# Editing a minibinder against a Halobacteriales universal stress protein

The target was a universal stress protein from Halobacteriales.

Target sequence: MTESLRDDRAPGSPSDLETADDHRDTVLVPVGLSDDHRVETLADTAAEVAGMMQASVRVLHVFTPERYERTVESLYRDPDCRPPADEMVRRVDPVRELTAELAPALRSWGMTMDVEGRVGESVSDEVVAAARAADAKRIIVGGRRRTPVGKAVFGSTVQDVLLDAPCPVTFVQDGPGY

Starting binder: RRRLILEGLDPGEPEGRYALLDIDPERGEYRLFRVDPEGRATQLPPPDPDHLMVDAIDRLGAPDQATVYRRPLP

The predicted pose of the binder on its target:
């Protein structure tokens, strides 16, 4: 009766039928159009943080209503075709690039990712709302801290996320040459 | 009133740098402290409230990454 010895074996425990990974924490990675040149740095940081926390990654993009409308009109000529932001988000270039960079890194950690789109007037408010809705345990944002002449340059979005988020926020500055 | 802990890390540095930012917008009070590894806090000149977070992160020594924690210990 060797089947009863399951402490370090592969699968086969009756309690293993419960899906513990259904309750993984979430690391939220909001990405905007201005992040296109730092996608690799964002992906590296997000994969490392998610792996250490054993968390899944959610890539988030927020459309303003104006940009959502222009994006829909640009991509679809049928006035009755109004895809939700969750479908549109996968066509945003920095989202596509970030998910492509993330996929192999997360696979090596055994972590997963998904993608979320939102529409709202305030990008930072939508980021904070998404973090609350997902019960996110970390947000990873990128940005430039200073201009080449040394002036402070945080956009109001990054500052508001750093101040208002319901969880820790990791800020990653631009890579070399920016 | 908010209290934020900022942790700055650079690749290859042996330990992080820490700051405490104490924000009371109703009184217009913004206090910034550098915290050394022994836990000793040194008050710094107050940050610019219009550029609060970039100013606070710069005073950590401009790290490549900074993590901001919203709720410090009681």
């Amino acid at each position: 009766m060797t089947e009863s010895l399951r402490d370090d074996r592969a699968p086969g425990s009756p309690s293993d039928l419960e899906t513990a990974d259904d309750h993984r924490d979430t690391v939220l990675v909001p990405v905007g159009l201005s992040d296109d040149h730092r996608v690799e740095t964002l992906a590296d940081t997000a994969a490392e943080v998610a792996g250490m926390m054993q968390a899944s990654v959610r890539v988030l993009h927020v459309f303003t209503p104006e940009r959502y409308e222009r994006t829909v009109e640009s991509l679809y000529r049928d006035p009755d075709c109004r895809p939700p932001a969750d479908e549109m988000v996968r066509r945003v270039d920095p989202v596509r690039e970030l998910t492509a960079e993330l996929a192999p890194a997360l696979r090596s950690w055994g972590m997963t990712m998904d993608v979320e789109g939102r529409v709202g007037e305030s990008v930072s408010d939508e980021v904070v709302a998404a973090a609350r809705a997902a019960d996110a345990k970390r947000i990873i944002v990128g940005g430039r801290r200073r201009t080449p002449v040394g002036k402070a340059v945080f956009g109001s979005t990054v500052q508001d996320v750093l101040l208002d988020a319901p969880c820790p926020v990791t800020f990653v500055q631009d890579g070399p040459g920016y | 009133r908010r209290r934020l802990i900022l942790e700055g890390l650079d690749p290859g540095e042996p330990e992080g740098r820490y700051a405490l930012l104490d924000i009371d917008p109703e009184r217009g009070e913004y206090r910034l402290f550098r915290v050394d590894p022994e836990g000793r806090a040194t008050q710094l000149p107050p940050p610019d409230p219009d550029h609060l977070m970039v100013d606070a992160i710069d005073r950590l020594g401009a790290p490549d990454q900074a993590t901001v924690y919203r709720r410090p210990l009681p």

All structures and outcomes described here were computed, and none was measured in an experiment.

## Variant 1: p.Ala62Leu

The binder's loop residue Ala62, which only grazed target Arg145 and Gln173, was enlarged to leucine. Predicted affinity fell, so the starting design remained the template, the best design so far and the basis for the next edit.

Leu62 found no lasting partner. Binder Ala66 and Val68 gained packing against target Phe171, while binder Met53 lost its packing against target Gln159. The larger side chain may have disturbed its neighbors without adding a contact of its own.

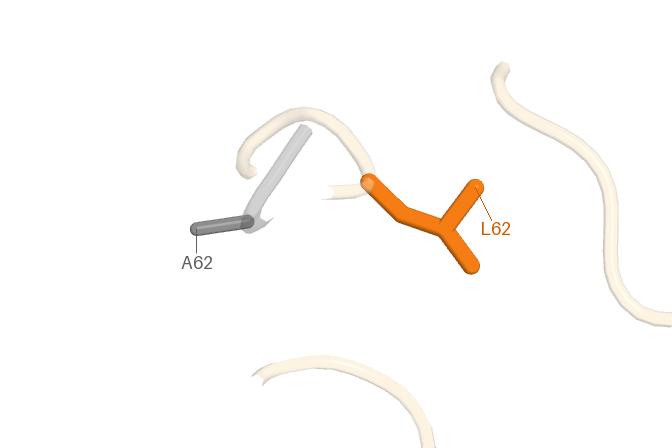
The p.Ala62Leu site, with the old binder laid onto the new pose, the old side chain gray and the new one orange; target residues, blue in close-ups, are too distant to appear here. These views use one predicted model apiece and draw its polar contacts as dashes; only those that persist from model to model count as bonds in the text.

## Variant 2: p.Ala66Val

Ala66, in the binder's fifth strand, shared a backbone hydrogen bond with target Phe171. Replacing it with valine was predicted to be advantageous, and the edit entered the template.

Val66 kept the same bond, so the contacts did not explain the gain. Valine branches at its beta carbon and favors strands, which may have steadied the backbone for pairing with the target's strand.

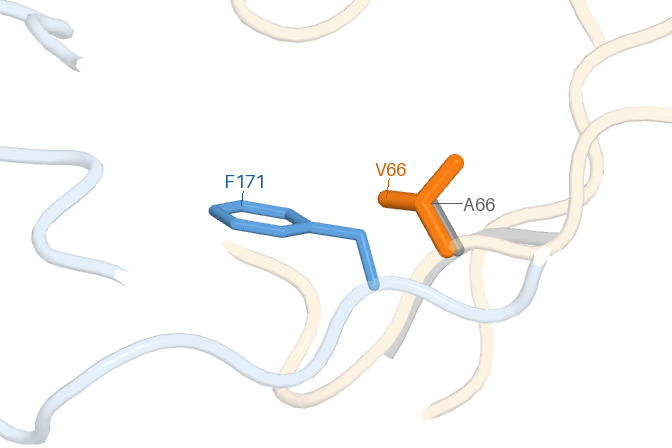
The p.Ala66Val edit beside target Phe171.

## Variant 3: p.Asp64Leu

Leucine replaced Asp64, a binder loop residue whose backbone bonded to that of target Gln173. The edit was predicted to be severely damaging and was dropped.

The complex could no longer be modelled reliably. Leucine can make the same backbone bond in principle, so aspartate's charge or its influence on loop shape probably mattered.

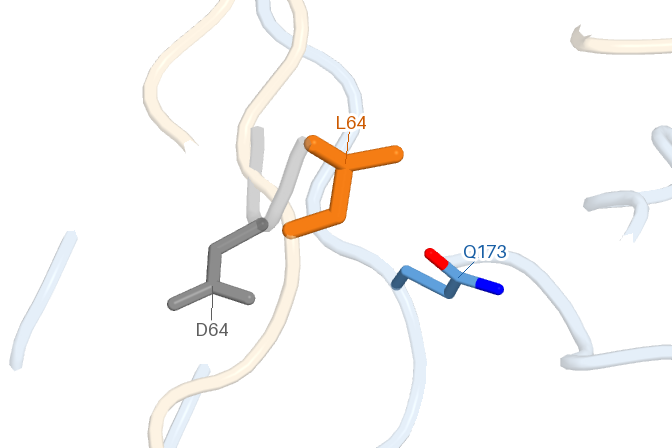
The p.Asp64Leu edit with target Gln173.

## Variant 4: p.Arg2Ile

In the binder's first strand, Arg2 hydrogen-bonded to the backbone of target Leu163. Isoleucine here was predicted to be tolerated, with no clear gain, and the template kept arginine.

Ile2 made no persistent contact. Hydrogen bonds from binder Met53 to target Gln159 and from binder Arg70 to target Ala165 also disappeared. These bonds apparently contributed little on balance, perhaps because water could replace them.

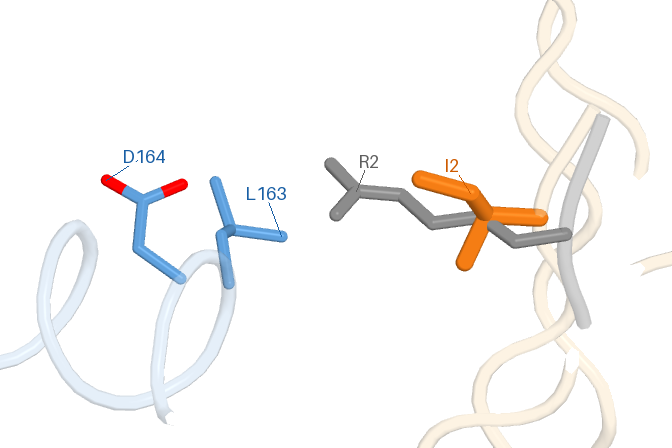
The p.Arg2Ile edit near target Leu163 and Asp164.

## Variant 5: p.Leu52Gly

Leu52, in the binder's helix, lightly brushed target Gln159 and was cut back to glycine. The modelled interface deteriorated, and the edit was set aside.

Gly52 had the same marginal contact. A plausible cause lay within the binder: glycine gives the backbone extra freedom and tends to destabilize helices.

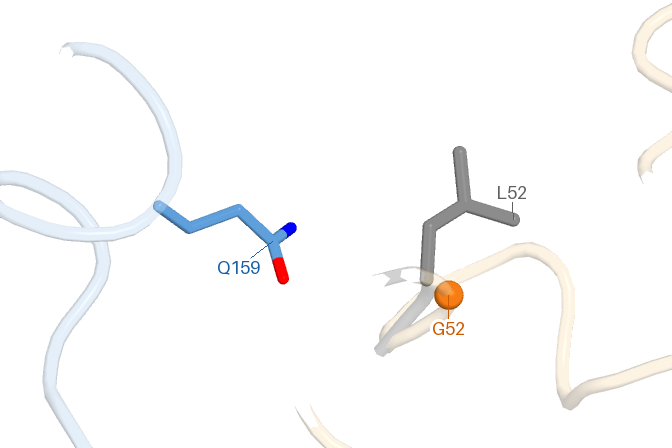
The p.Leu52Gly edit next to target Gln159.

## Variant 6: p.Val54Gly

Glycine replaced the binder's helical Val54, which rested against target Phe154. This variant was predicted to bind more weakly than the template, so valine stayed.

Gly54 only skimmed target Ala152, Phe154 and Gln159. Lost nonpolar packing and a more flexible helix likely outweighed a new salt bridge between binder Asp64 and target Arg145.

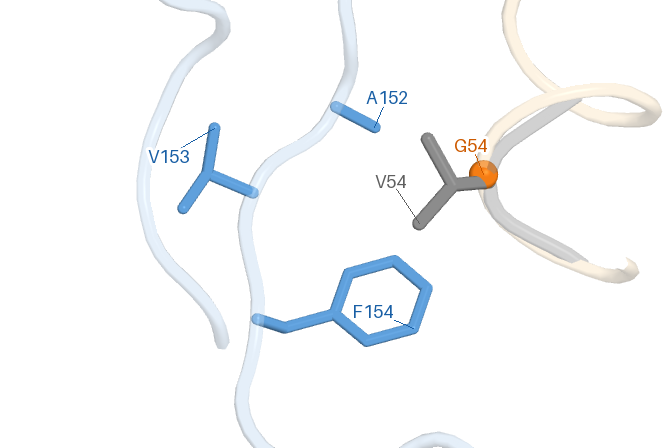
The p.Val54Gly edit with target Ala152, Val153 and Phe154.

## Variant 7: p.His51Asn

His51, in the loop preceding the binder's helix, had faint contact with target Gln159 and was changed to asparagine. Predicted affinity was essentially unchanged, and the template stood.

Asn51 was just as peripheral, although binder Val54 gained packing against target Val153. Exchanging polar side chains at the rim of the interface seemed to matter little.

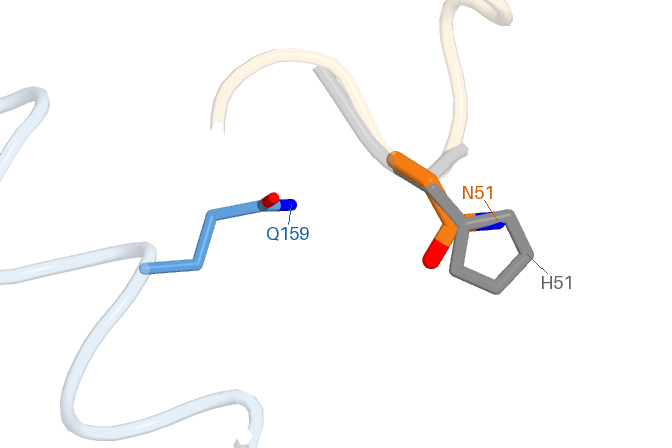
The p.His51Asn edit beside target Gln159.

## Variant 8: p.Val68Leu and p.Arg70Tyr

Two residues of the binder's fifth strand changed together. Val68, which lay against target Leu162 and paired its backbone with target Val169, became leucine. Arg70, which bonded to the backbone of target Leu163 and Ala165 and leaned on target Asp164, became tyrosine. The pair was computed to be highly unfavorable, and neither edit was kept.

No trustworthy placement of the binder emerged. Crowding at position 68 or loss of arginine's hydrogen bonds could have contributed, but this variant could not separate them.

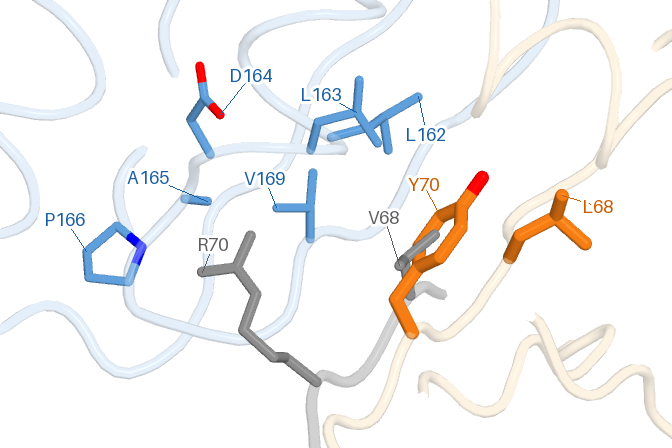
The p.Val68Leu and p.Arg70Tyr edits, laid onto the earlier design's pose, with target Leu162 through Pro166 and Val169.

## Variant 9: p.Leu52Ser

Binder Leu52, the helix residue just within reach of target Gln159, was changed to serine. The edit was computed to be neutral and was not carried forward.

Binder Ser52 and Asp50 both gained backbone hydrogen bonds to target Gln159. Since serine was tolerated where glycine was not, the position seemed to depend less on hydrophobic bulk than on limiting backbone flexibility.

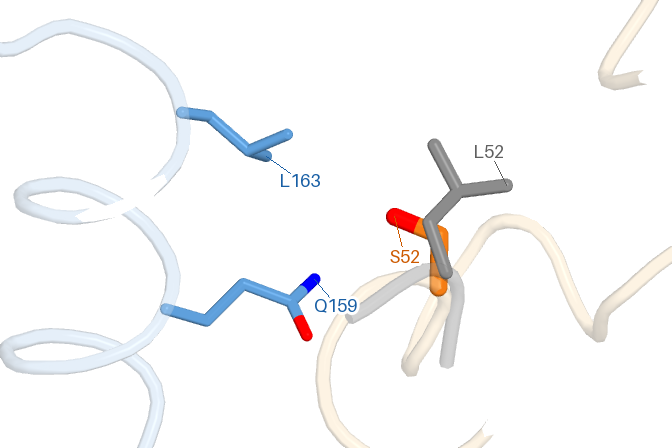
The p.Leu52Ser edit with target Gln159 and Leu163.

## Variant 10: p.Asp58Asn

Asp58, in the binder's helix, formed a salt bridge with target Arg146 and was exchanged for its neutral counterpart, asparagine. Predicted affinity rose, and this variant became the template.

In place of the salt bridge, Asn58 nestled against target Lys151 and Ala152 and hydrogen-bonded to the Ala152 backbone. Unlike a charged aspartate, an amide can donate a hydrogen bond, which may have suited this target loop better.

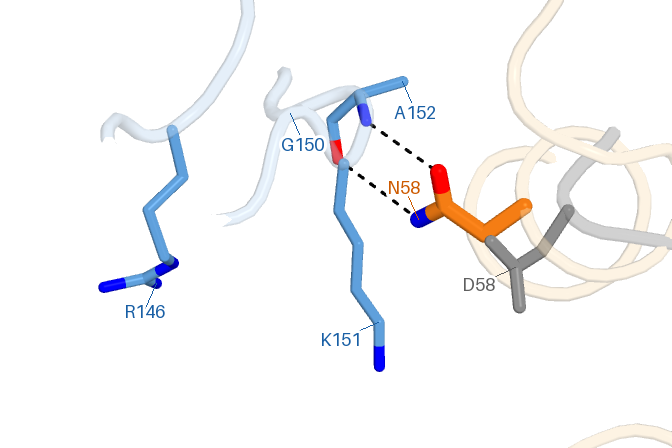
The p.Asp58Asn edit among target Arg146, Gly150, Lys151 and Ala152.

## Variant 11: p.Asn58Val

The binder's new Asn58, engaged with target Lys151 and Ala152, was changed to valine. Predicted affinity fell steeply, and asparagine was retained.

The binding arrangement was too uncertain to assign contacts. Valine's side chain cannot hydrogen-bond, and beta branching is less welcome in a helix than in a strand. Either could have contributed.

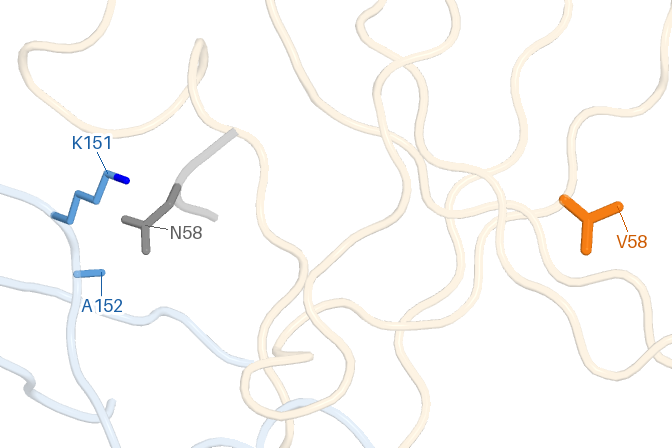
The p.Asn58Val edit, laid onto the earlier design's pose, with target Lys151 and Ala152.

## Variant 12: p.Gly16Pro

Proline replaced Gly16, a binder loop residue with no sustained target contact. The edit was predicted to be tolerated but offered no advantage, leaving the template as it was.

Pro16 also stayed off the interface, while the backbones of binder Ala62 and Pro63 gained hydrogen bonds to target Arg146. Extra modelled contacts thus did not always mean a better outcome.

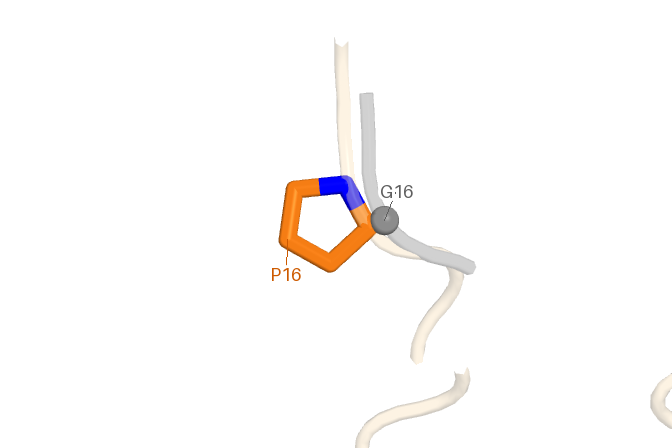
The p.Gly16Pro edit, with no target residue near enough to be drawn.

## Variant 13: p.Val68Leu

Binder Val68, the strand residue touching target Leu162 and paired with target Val169, now became leucine on its own. The modelled interface deteriorated sharply, and the edit was rejected.

Leu68 kept the backbone bond but lost the packing against target Leu162. The binder shifted, and its Val54 no longer rested on target Ala152. The longer side chain probably did not fit valine's space, which could also account for the outcome of variant 8, though the effect of p.Arg70Tyr stayed unknown.

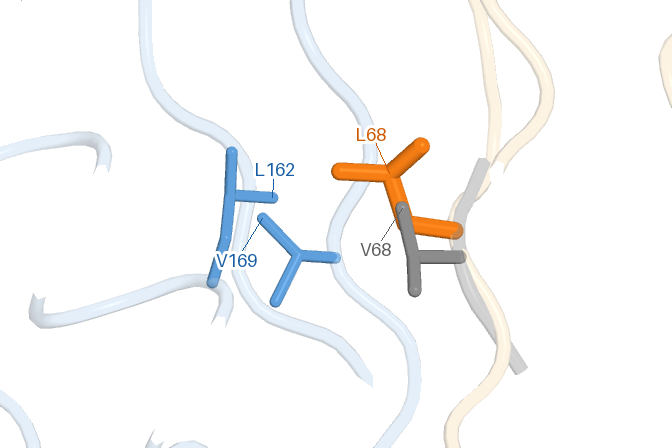
The p.Val68Leu edit with target Leu162 and Val169.

## Variant 14: p.Arg2Tyr and p.Asp10Glu

The binder's strand residue Arg2, bonded to the backbone of target Leu163, became tyrosine. Its loop residue Asp10, which had no regular target partner, became glutamate. The variant was predicted to bind more tightly, and both edits joined the template.

Tyr2 only grazed target Leu163, as Glu10 did target Arg146. Binder Ala62 gained a backbone hydrogen bond to that arginine, while binder Arg70 lost its bond to target Ala165. These contacts offered no clear explanation, and neither edit could be credited alone.

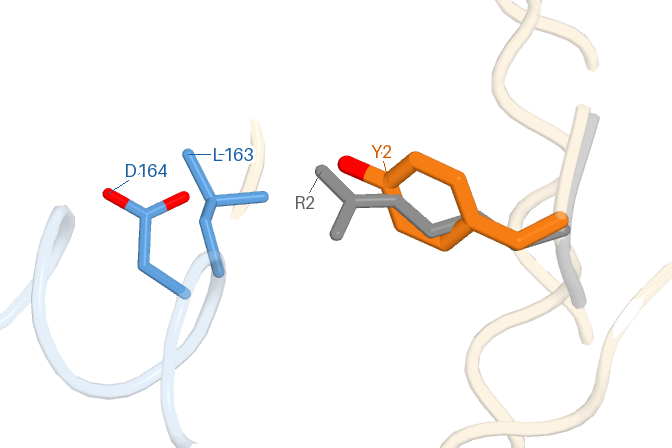
The p.Arg2Tyr edit near target Leu163 and Asp164.

## Variant 15: p.Ile57Leu

Ile57, in the binder's helix, sat against target Phe154 and Phe171. Its isomer leucine was computed to be unfavorable, so the template kept isoleucine.

Leu57 touched both rings, and binder Gln65 gained packing against target Thr170. However, binder Asp50 lost its backbone bond to target Gln159, and binder Ala62 lost its packing against target Lys151. The altered branching may have changed how the helix was seated.

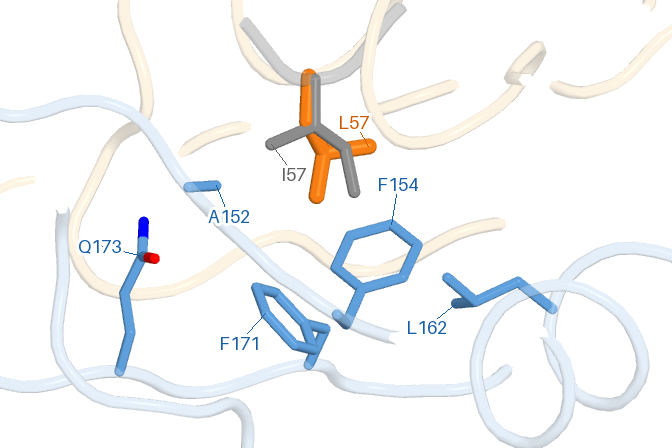
The p.Ile57Leu edit among target Ala152, Phe154, Leu162, Phe171 and Gln173.

## Variant 16: p.Tyr69Phe

Tyr69, in the binder's fifth strand, lay against target Pro168. Removing its hydroxyl to give phenylalanine left predicted affinity about level, and the edit was not adopted.

Phe69 preserved the proline contact, and binder Gln65 gained packing against target Thr170. The ring, rather than the hydroxyl, appeared to be the useful part.

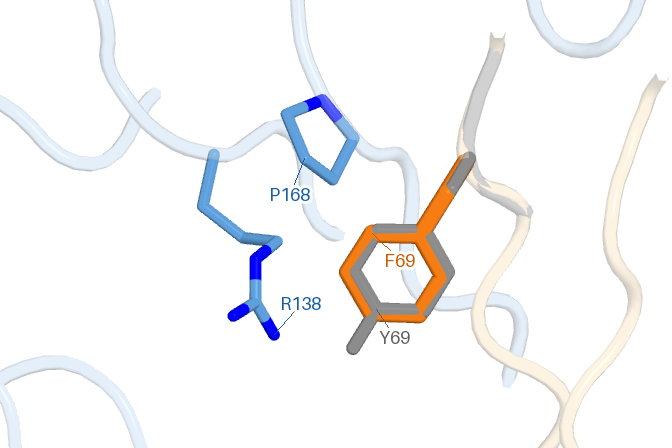
The p.Tyr69Phe edit with target Arg138 and Pro168.

## The final design

The best design overall was variant 14, carrying p.Arg2Tyr, p.Asp10Glu, p.Asp58Asn and p.Ala66Val. It was computed to be far more favorable than the start, and its interface was modelled with confidence.

Final binder: RYRLILEGLEPGEPEGRYALLDIDPERGEYRLFRVDPEGRATQLPPPDPDHLMVDAINRLGAPDQVTVYRRPLP

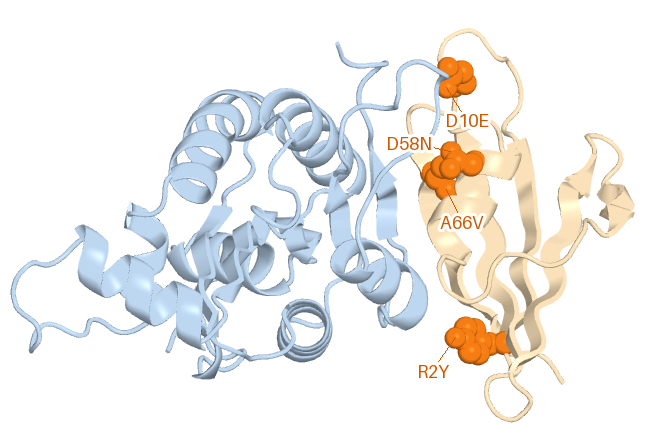
The whole final complex, with the target pale blue, the binder pale orange and the side chains that differ from the start as orange spheres.

## What this target wants from a binder

The predictions favored a binder strand paired with the target's strand, joining binder Val66 to target Phe171 and binder Val68 to target Val169 through their backbones. Valine was preferred over alanine at 66 and strongly over leucine at 68. Alongside them, binder Thr67 bonded to target Thr170, binder Arg70 bonded to target Leu163, and either tyrosine or phenylalanine at 69 suited target Pro168. In the preceding loop, binder Ala62, Pro63 and Asp64 engaged target Arg146 and Gln173, with the aspartate supplying a salt bridge to the arginine.

They also favored a helix presenting nonpolar Met53, Val54 and Ile57 to the patch around target Phe154, with a neutral amide at 58 to meet the backbone of target Ala152. Near the start of that helix, the binder's backbone bonded to target Gln159. Binder positions 2, 16 and 51 were more forgiving, and Tyr2 and Glu10 were supported only as a pair.

The predictions argued against glycine at binder positions 52 and 54 and leucine at 57 and 62, and most strongly against valine at 58 and leucine at 64 or 68.